# A minibinder for a bacterial peptidase M15B domain-containing protein

A tyrosine, set between a proline and a serine in a surface loop, marked one side of the binding site on the target, a bacterial peptidase M15B domain-containing protein. The rest of the site mixed charged side chains with nonpolar patches. Variants of a 77-residue helical minibinder were ranked against this surface, each compared with the best so far, called the working design. All structures and binding outcomes described here were computed, and none was measured.

Target sequence: MRVKRRTFLRNLSRAAVCLPAVSALSGLAALAPRAARADRDISLFPAPQPGPYELNIRDYYTKMRHFDSPSEGDIVLNAEDHALLLSSLARMERLIAVVGHANFCLLGFDDALQYARNYPSIGAFTPAELEFLECQYYADAAVYGFYGIKTLPHLTDTLPQPDAVKVPYSGNFLFAGHPHRTWLTIHKALGDAVVLTSGVRGVMKQFHLFLNKAAQSNGNLSLASRSLAPPGYSFHGVGDFDVGQRGYGEANFTSRFTETEVFRRLEDMGYLTLRYPRENRLGVRFEPWHVKVNQA

Starting binder sequence: MKTLKEYLGDDEGFDEYLKFASEAKEAYNEMKFNGADEDQIEPVLMEALKEFLKKQGVDDPDDDFDDLFYQLWKALK

Modelled complex:
Amino acid sequence: MRVKRRTFLRNLSRAAVCLPAVSALSGLAALAPRAARADRDISLFPAPQPGPYELNIRDYYTKMRHFDSPSEGDIVLNAEDHALLLSSLARMERLIAVVGHANFCLLGFDDALQYARNYPSIGAFTPAELEFLECQYYADAAVYGFYGIKTLPHLTDTLPQPDAVKVPYSGNFLFAGHPHRTWLTIHKALGDAVVLTSGVRGVMKQFHLFLNKAAQSNGNLSLASRSLAPPGYSFHGVGDFDVGQRGYGEANFTSRFTETEVFRRLEDMGYLTLRYPRENRLGVRFEPWHVKVNQA
Amino acid sequence: MKTLKEYLGDDEGFDEYLKFASEAKEAYNEMKFNGADEDQIEPVLMEALKEFLKKQGVDDPDDDFDDLFYQLWKALK
Repeated sequence: MRVKRRTFLRNLSRAAVCLPAVSALSGLAALAPRAARADRDISLFPAPQPGPYELNIRDYYTKMRHFDSPSEGDIVLNAEDHALLLSSLARMERLIAVVGHANFCLLGFDDALQYARNYPSIGAFTPAELEFLECQYYADAAVYGFYGIKTLPHLTDTLPQPDAVKVPYSGNFLFAGHPHRTWLTIHKALGDAVVLTSGVRGVMKQFHLFLNKAAQSNGNLSLASRSLAPPGYSFHGVGDFDVGQRGYGEANFTSRFTETEVFRRLEDMGYLTLRYPRENRLGVRFEPWHVKVNQA
Repeated sequence: MKTLKEYLGDDEGFDEYLKFASEAKEAYNEMKFNGADEDQIEPVLMEALKEFLKKQGVDDPDDDFDDLFYQLWKALK
């Protein structure tokens, strides 16, 4: 998908989060982000990030302890882009109503556009909405403080196409094969004490989660990225899933999950090689509930 | 697909559902106020609906559970 370069750059510079990362990848390796090198094992250590260098590790960890609060230097959408955020979210809500709550988790971008065009109750995405969504998808997330890897590099990427399996009573799917077998092994061992809290997230689901968090934060993209992967950066797109302890409620999504019997048993079984450990430098809160499954 | 009223079987059961839904709405609003994302709220409320149905004698709502939850979820939002 390609828009006019000058229009794209104007929209990106208005948001201050969008750099011409695509042009940096097009054979000018000196301009490519260092994190794009395939020979690095990003799963163990944060790589040095292109762009602004952190001058104070204490300031970074202070910000991450308060991940859900605005921080100095956060990137916030302007009023025009904030309006496009809200209109895009409203259309995504109408899309969910048509395709179904669980099925939305599997939905790709091109399929979403086709549903929107074919169902008057959704309505087609406007040209301005499409430009906004493209800008957000191809933004270099490092600009607003997210240093994870892009697992679905193109807006039109579809999920890996093993069959997805619906997990009963969860509202979620898991990819057939290794992800689903991993869940079944965990569930067999822990019984009803373990719950699946989030499964596969395709492009549209991750868009909806990220943009909804930004909307709740007055368009603050930096704040949203501290707890939710930006579009295309989610490991849920490649087989990871979240778990919790039954009856533990909201506490499942805090560091207190590490105090549960479920966490202890999953750790002892070797299922919690964390993507986002407590001391990570990826700009993401500690996620002890996140089960790592697929390796790209 | 059965509706929640069809699963509950009578007016008394549906009145119990209305009380449950009001409590679920309060819980939804409290979790939103505390900064929870919808992906975090959904599994909590799915658990609550499952327990409610079990207490009402619906031990296995079969394939309809996700649709029953979606009906609740739409009413909360």

## Step 1: N34S

N34S, in binder helix 2, left predicted binding about the same. The asparagine had only grazed target E250, and the shorter serine found no lasting partner, so there was probably little to lose. The starting sequence remained the working design.

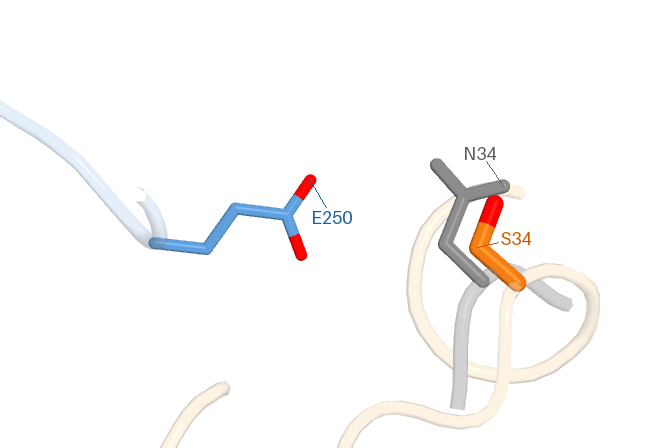
N34S near target E250, with the old side chain in gray, the new one in orange and the target's residues in blue. Only one of the repeated predictions is pictured each time, with dashes for its possible hydrogen bonds; only those that persist from model to model count as bonds in the text.

## Step 2: D39E

D39E, in helix 3, came out level in the prediction and was not kept. Both acids formed a salt bridge with target R201 and lay near the like charge of target D242. The longer glutamate gave up the aspartate's contact with target L209, at no apparent net cost.

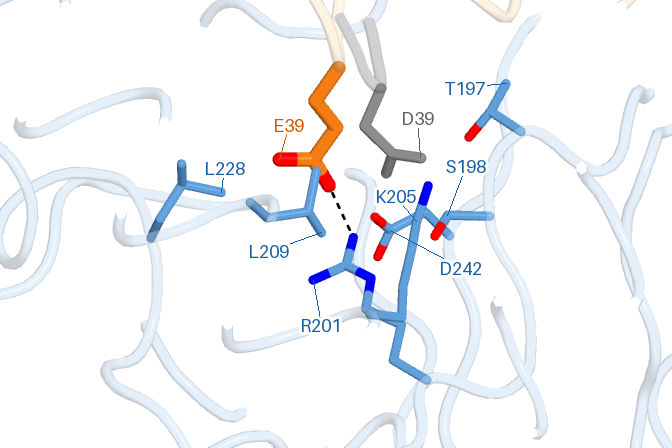
D39E among target residues including R201, K205, L209 and D242.

## Step 3: F65V

With F65V, in helix 4, computed binding went down. The phenylalanine had rested against target Y169, the loop tyrosine, whereas valine made no stable contact. Binder P61 also lost touch with that tyrosine, and binder M46 with target S170. A small, branched side chain probably could not support the loop as the ring had. F65 stayed.

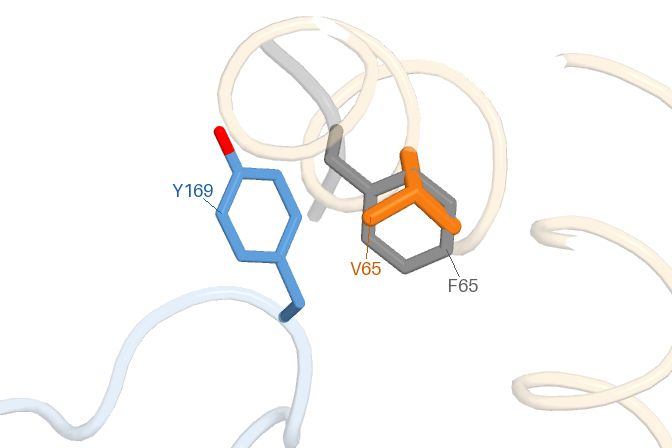
F65V beside target Y169.

## Step 4: K50L

K50L, in helix 3, came out ahead in the prediction and entered the working design. The lysine had brushed target Y169, the leucine had no consistent partner in this model, and binder D37 lost its salt bridge to target K213. These contacts did not explain the gain, though a nonpolar side chain may better suit the tyrosine's surroundings.

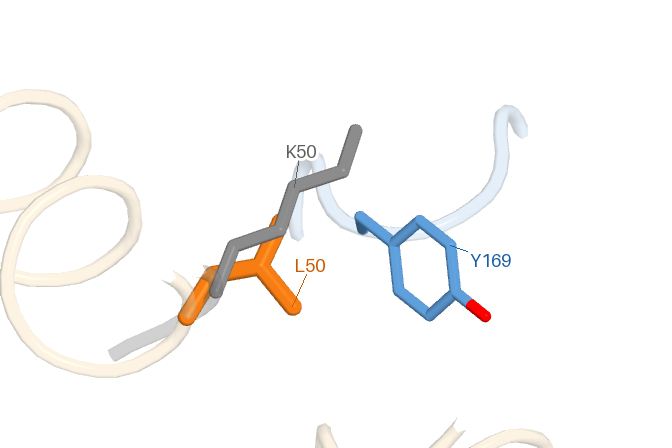
K50L near target Y169.

## Step 5: E47G

Predicted binding was far weaker with E47G, in helix 3. The glutamate had lain against target R246 and hydrogen-bonded to the backbone of target G247. Glycine kept neither contact, and the binder shifted on the target. Removing the side chain probably released an anchor, and glycine's flexibility may also have loosened the helix. E47 was retained.

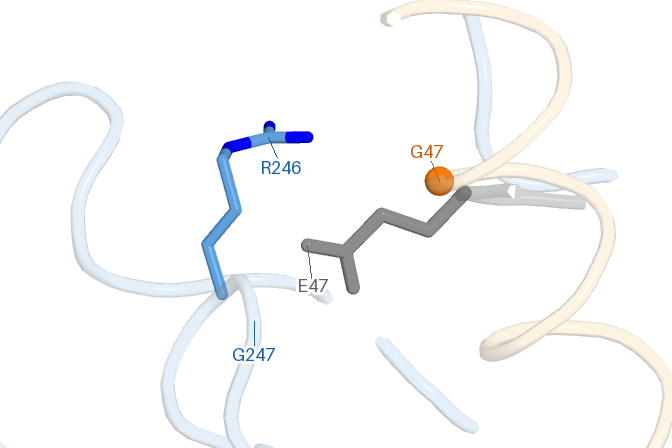
E47G with target R246 and G247.

## Step 6: G35Y

G35Y, in the loop between helices 2 and 3, made little difference to computed binding and was set aside. Both residues hydrogen-bonded to target K213 through their backbone, which requires no particular side chain. Nearby changes may have offset each other: binder D37 gained salt bridges to target K213 and R285, while binder D39 lost its bonds to target S198 and K205.

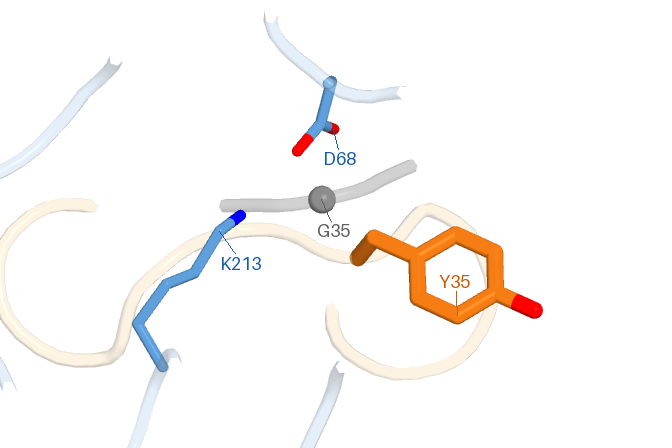
G35Y with target D68 and K213.

## Step 7: A36L

A36L, in the same loop, was superior by the score and was carried forward. Alanine had scarcely reached target Q216, whereas leucine settled against target E250. The larger side chain probably covered surface that a methyl group could not, since even a glutamate offers a nonpolar stem.

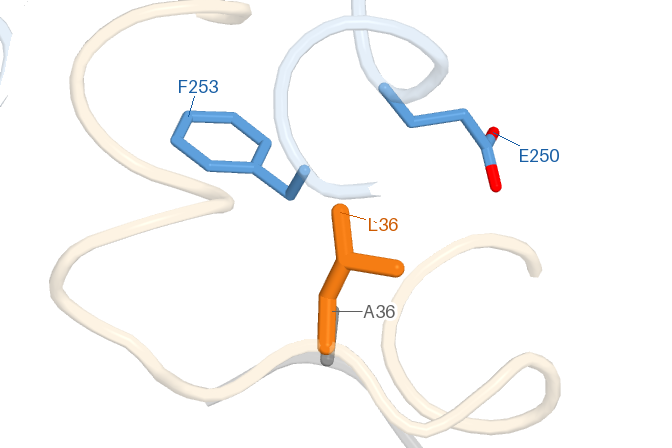
A36L beside target E250 and F253.

## Step 8: E47N

E47N, in helix 3, left computed binding essentially unchanged and was not adopted. Asparagine replaced the glutamate's contacts with a hydrogen bond to target R246, while binder P43 and Y70 lost contact with target F253 and A97, respectively. Set beside the glycine result, this suggested that a polar side chain reaching the target loop was enough, with or without a charge.

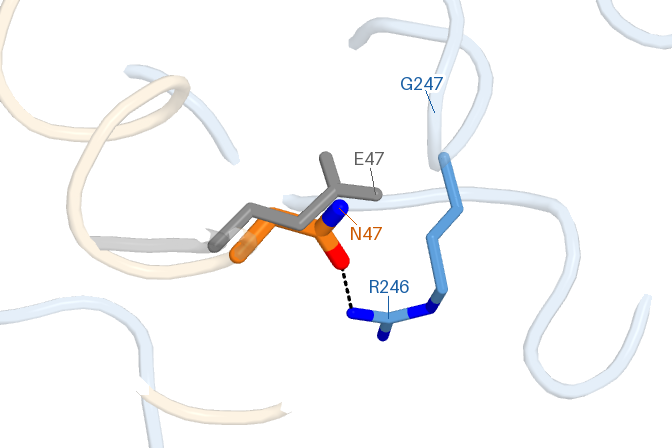
E47N with target R246 and G247.

## Step 9: K32F

The prediction hardly moved with K32F, in helix 2. Lysine and phenylalanine both leaned on target Q216, so an aromatic ring seemed to offer no more than the lysine's hydrocarbon chain. K32 stayed.

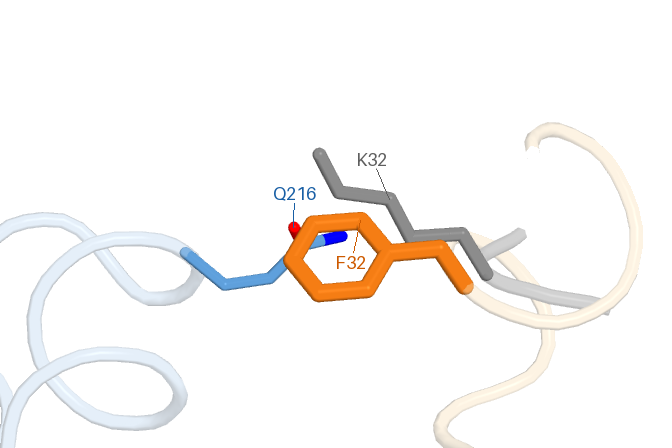
K32F next to target Q216.

## Step 10: D62T

D62T, in helix 4, was about equal by the score and was dropped. The aspartate's backbone had hydrogen-bonded to target Y169, which threonine only skimmed. That bond apparently added little in this setting.

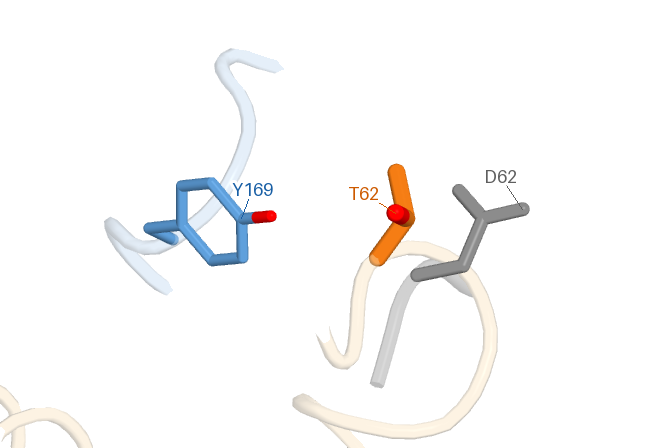
D62T near target Y169.

## Step 11: L36Y

The loop variant L36Y was expected to bind about as well as the working design, which kept its leucine. Tyrosine preserved the contact with target E250 and also reached target F253, but binder N34 lost a hydrogen bond to target E250. Either large side chain seemed able to fill this space.

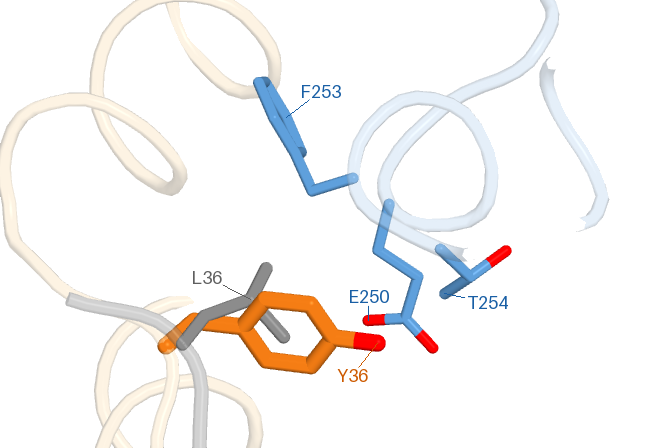
L36Y with target E250, F253 and T254.

## Step 12: E38I

E38I, in helix 3, brought no clear change in predicted binding and was not kept. The glutamate had hydrogen-bonded to target N212 while sitting near the like charge of target E93. Isoleucine instead nestled against target L209 and N212, and binder P43 lost contact with target F253. Relief from repulsion and new packing may have balanced the losses.

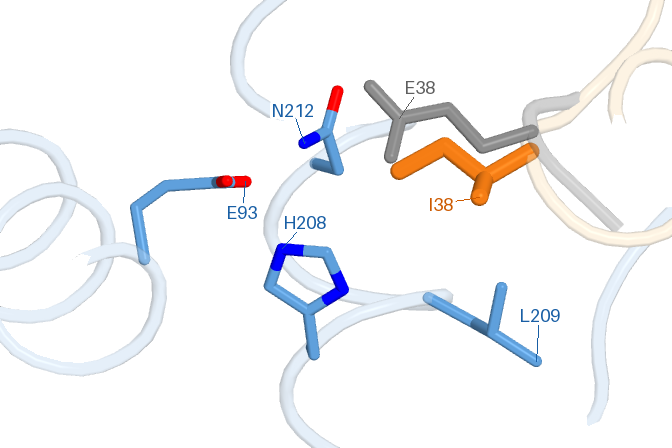
E38I among target E93, H208, L209 and N212.

## Step 13: D39A

Computed binding held steady with D39A, in helix 3. Alanine still touched target L209 but gave up a hydrogen bond to target S198 and salt bridges to target R201 and K205, while binder F69 gained contact with target H101. The aspartate's bonds may only have repaid the cost of stripping water from its charge. D39 remained in place.

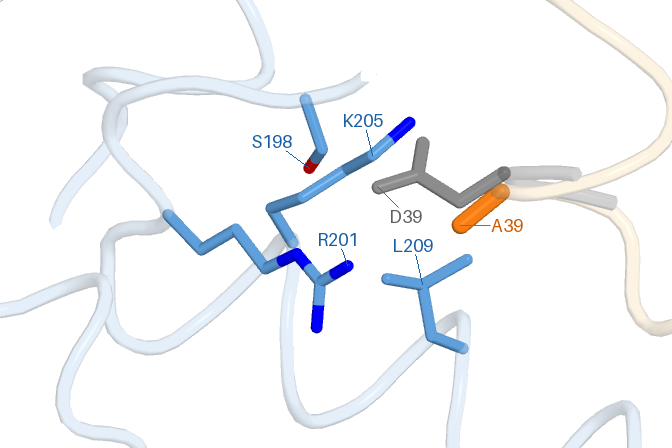
D39A among target S198, R201, K205 and L209.

## Step 14: K32L

K32L, in helix 2, roughly tied with the working design in the prediction and was set aside. The lysine's contact with target Q216 faded to a glancing one with leucine. As with phenylalanine, the result suggested a tolerant position.

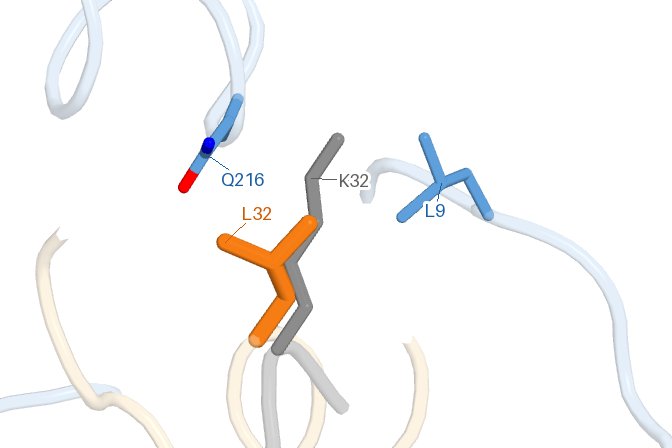
K32L with target L9 and Q216.

## Step 15: Y70L

Y70L, in helix 4, was neither superior nor inferior by the score, so Y70 stayed. The tyrosine had spanned target I96, A97 and H101, of which leucine kept only A97. Binder E42 also lost its hydrogen bond to target H101, and binder P43 its contact with target F253. New contacts from binder F69 to target H101 and from binder K74 to target A97 may have compensated.

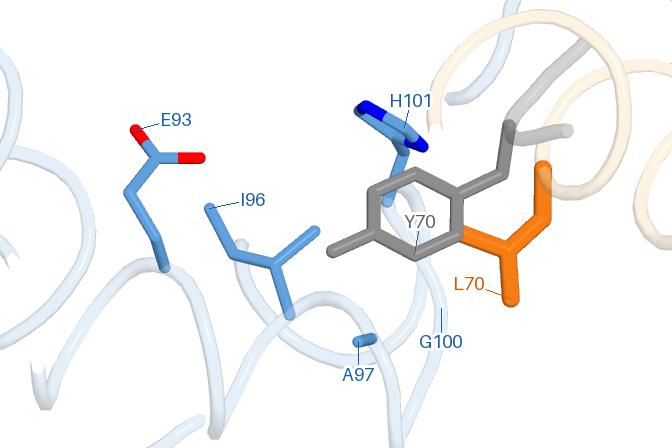
Y70L with target residues including I96, A97 and H101.

## Step 16: M1D

M1D, at the binder's amino terminus, left predicted binding much as it was and was not adopted. Neither methionine nor aspartate engaged the target in any lasting way.

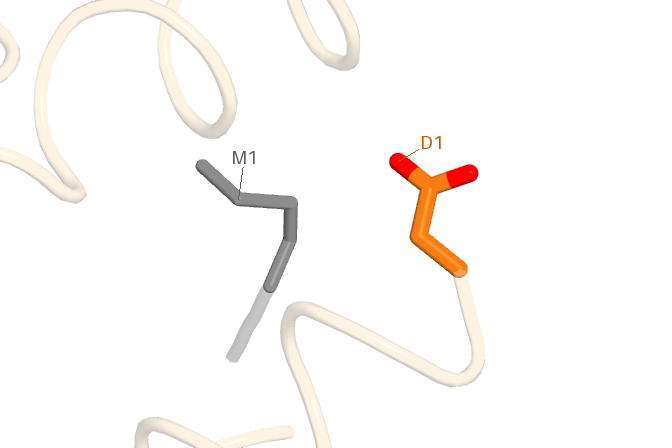
M1D, with the old binder laid onto the new pose and no target residue close enough to draw.

## Step 17: D60V

With D60V, in the loop before helix 4, predicted binding was stronger, and the edit was kept. The aspartate had hydrogen-bonded to target Y169, and valine did so through its backbone. Binder D62 gained a salt bridge to target K166 and contact with target P168. Against this, binder P61 left the tyrosine, and binder E30 came near the like charge of target E250. Valine may have reshaped the binder loop and seated D62 more favorably.

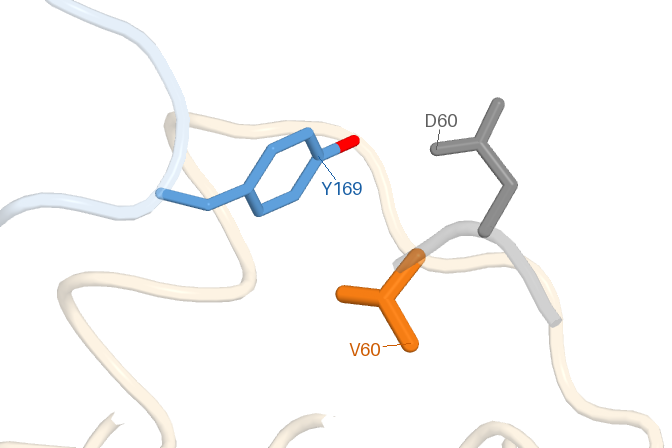
D60V beside target Y169.

## The final design: K50L+A36L+D60V

The best design overall carried K50L+A36L+D60V. It was expected to be a far stronger binder than the starting sequence, and its interface was modelled with confidence.

Final binder sequence: MKTLKEYLGDDEGFDEYLKFASEAKEAYNEMKFNGLDEDQIEPVLMEALLEFLKKQGVDVPDDDFDDLFYQLWKALK

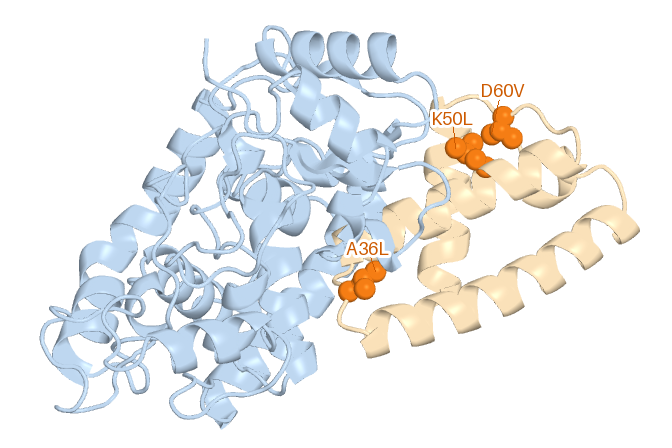
The final complex, with the target in pale blue, the binder in pale orange and the side chains of K50L+A36L+D60V as orange spheres.

## What the target wants from a binder

The predictions favored a largely nonpolar setting for target Y169. In the final model, binder F65 and L50 lay against it, while V60 and D62 held it through backbone hydrogen bonds. An aromatic ring suited binder position 65, and nonpolar side chains were preferred to the original charges at 50 and 60.

Elsewhere, they favored a polar side chain at binder position 47 able to reach target R246, either glutamate or asparagine, and a bulky one at 36, either leucine or tyrosine, against target E250.

Binder positions 1, 32, 34, 35, 38, 39, 62 and 70 tolerated the substitutions tried, and even the salt bridges of D39 could be removed without a clear predicted loss. The changes to avoid were shrinking F65 to valine and, above all, placing glycine at position 47.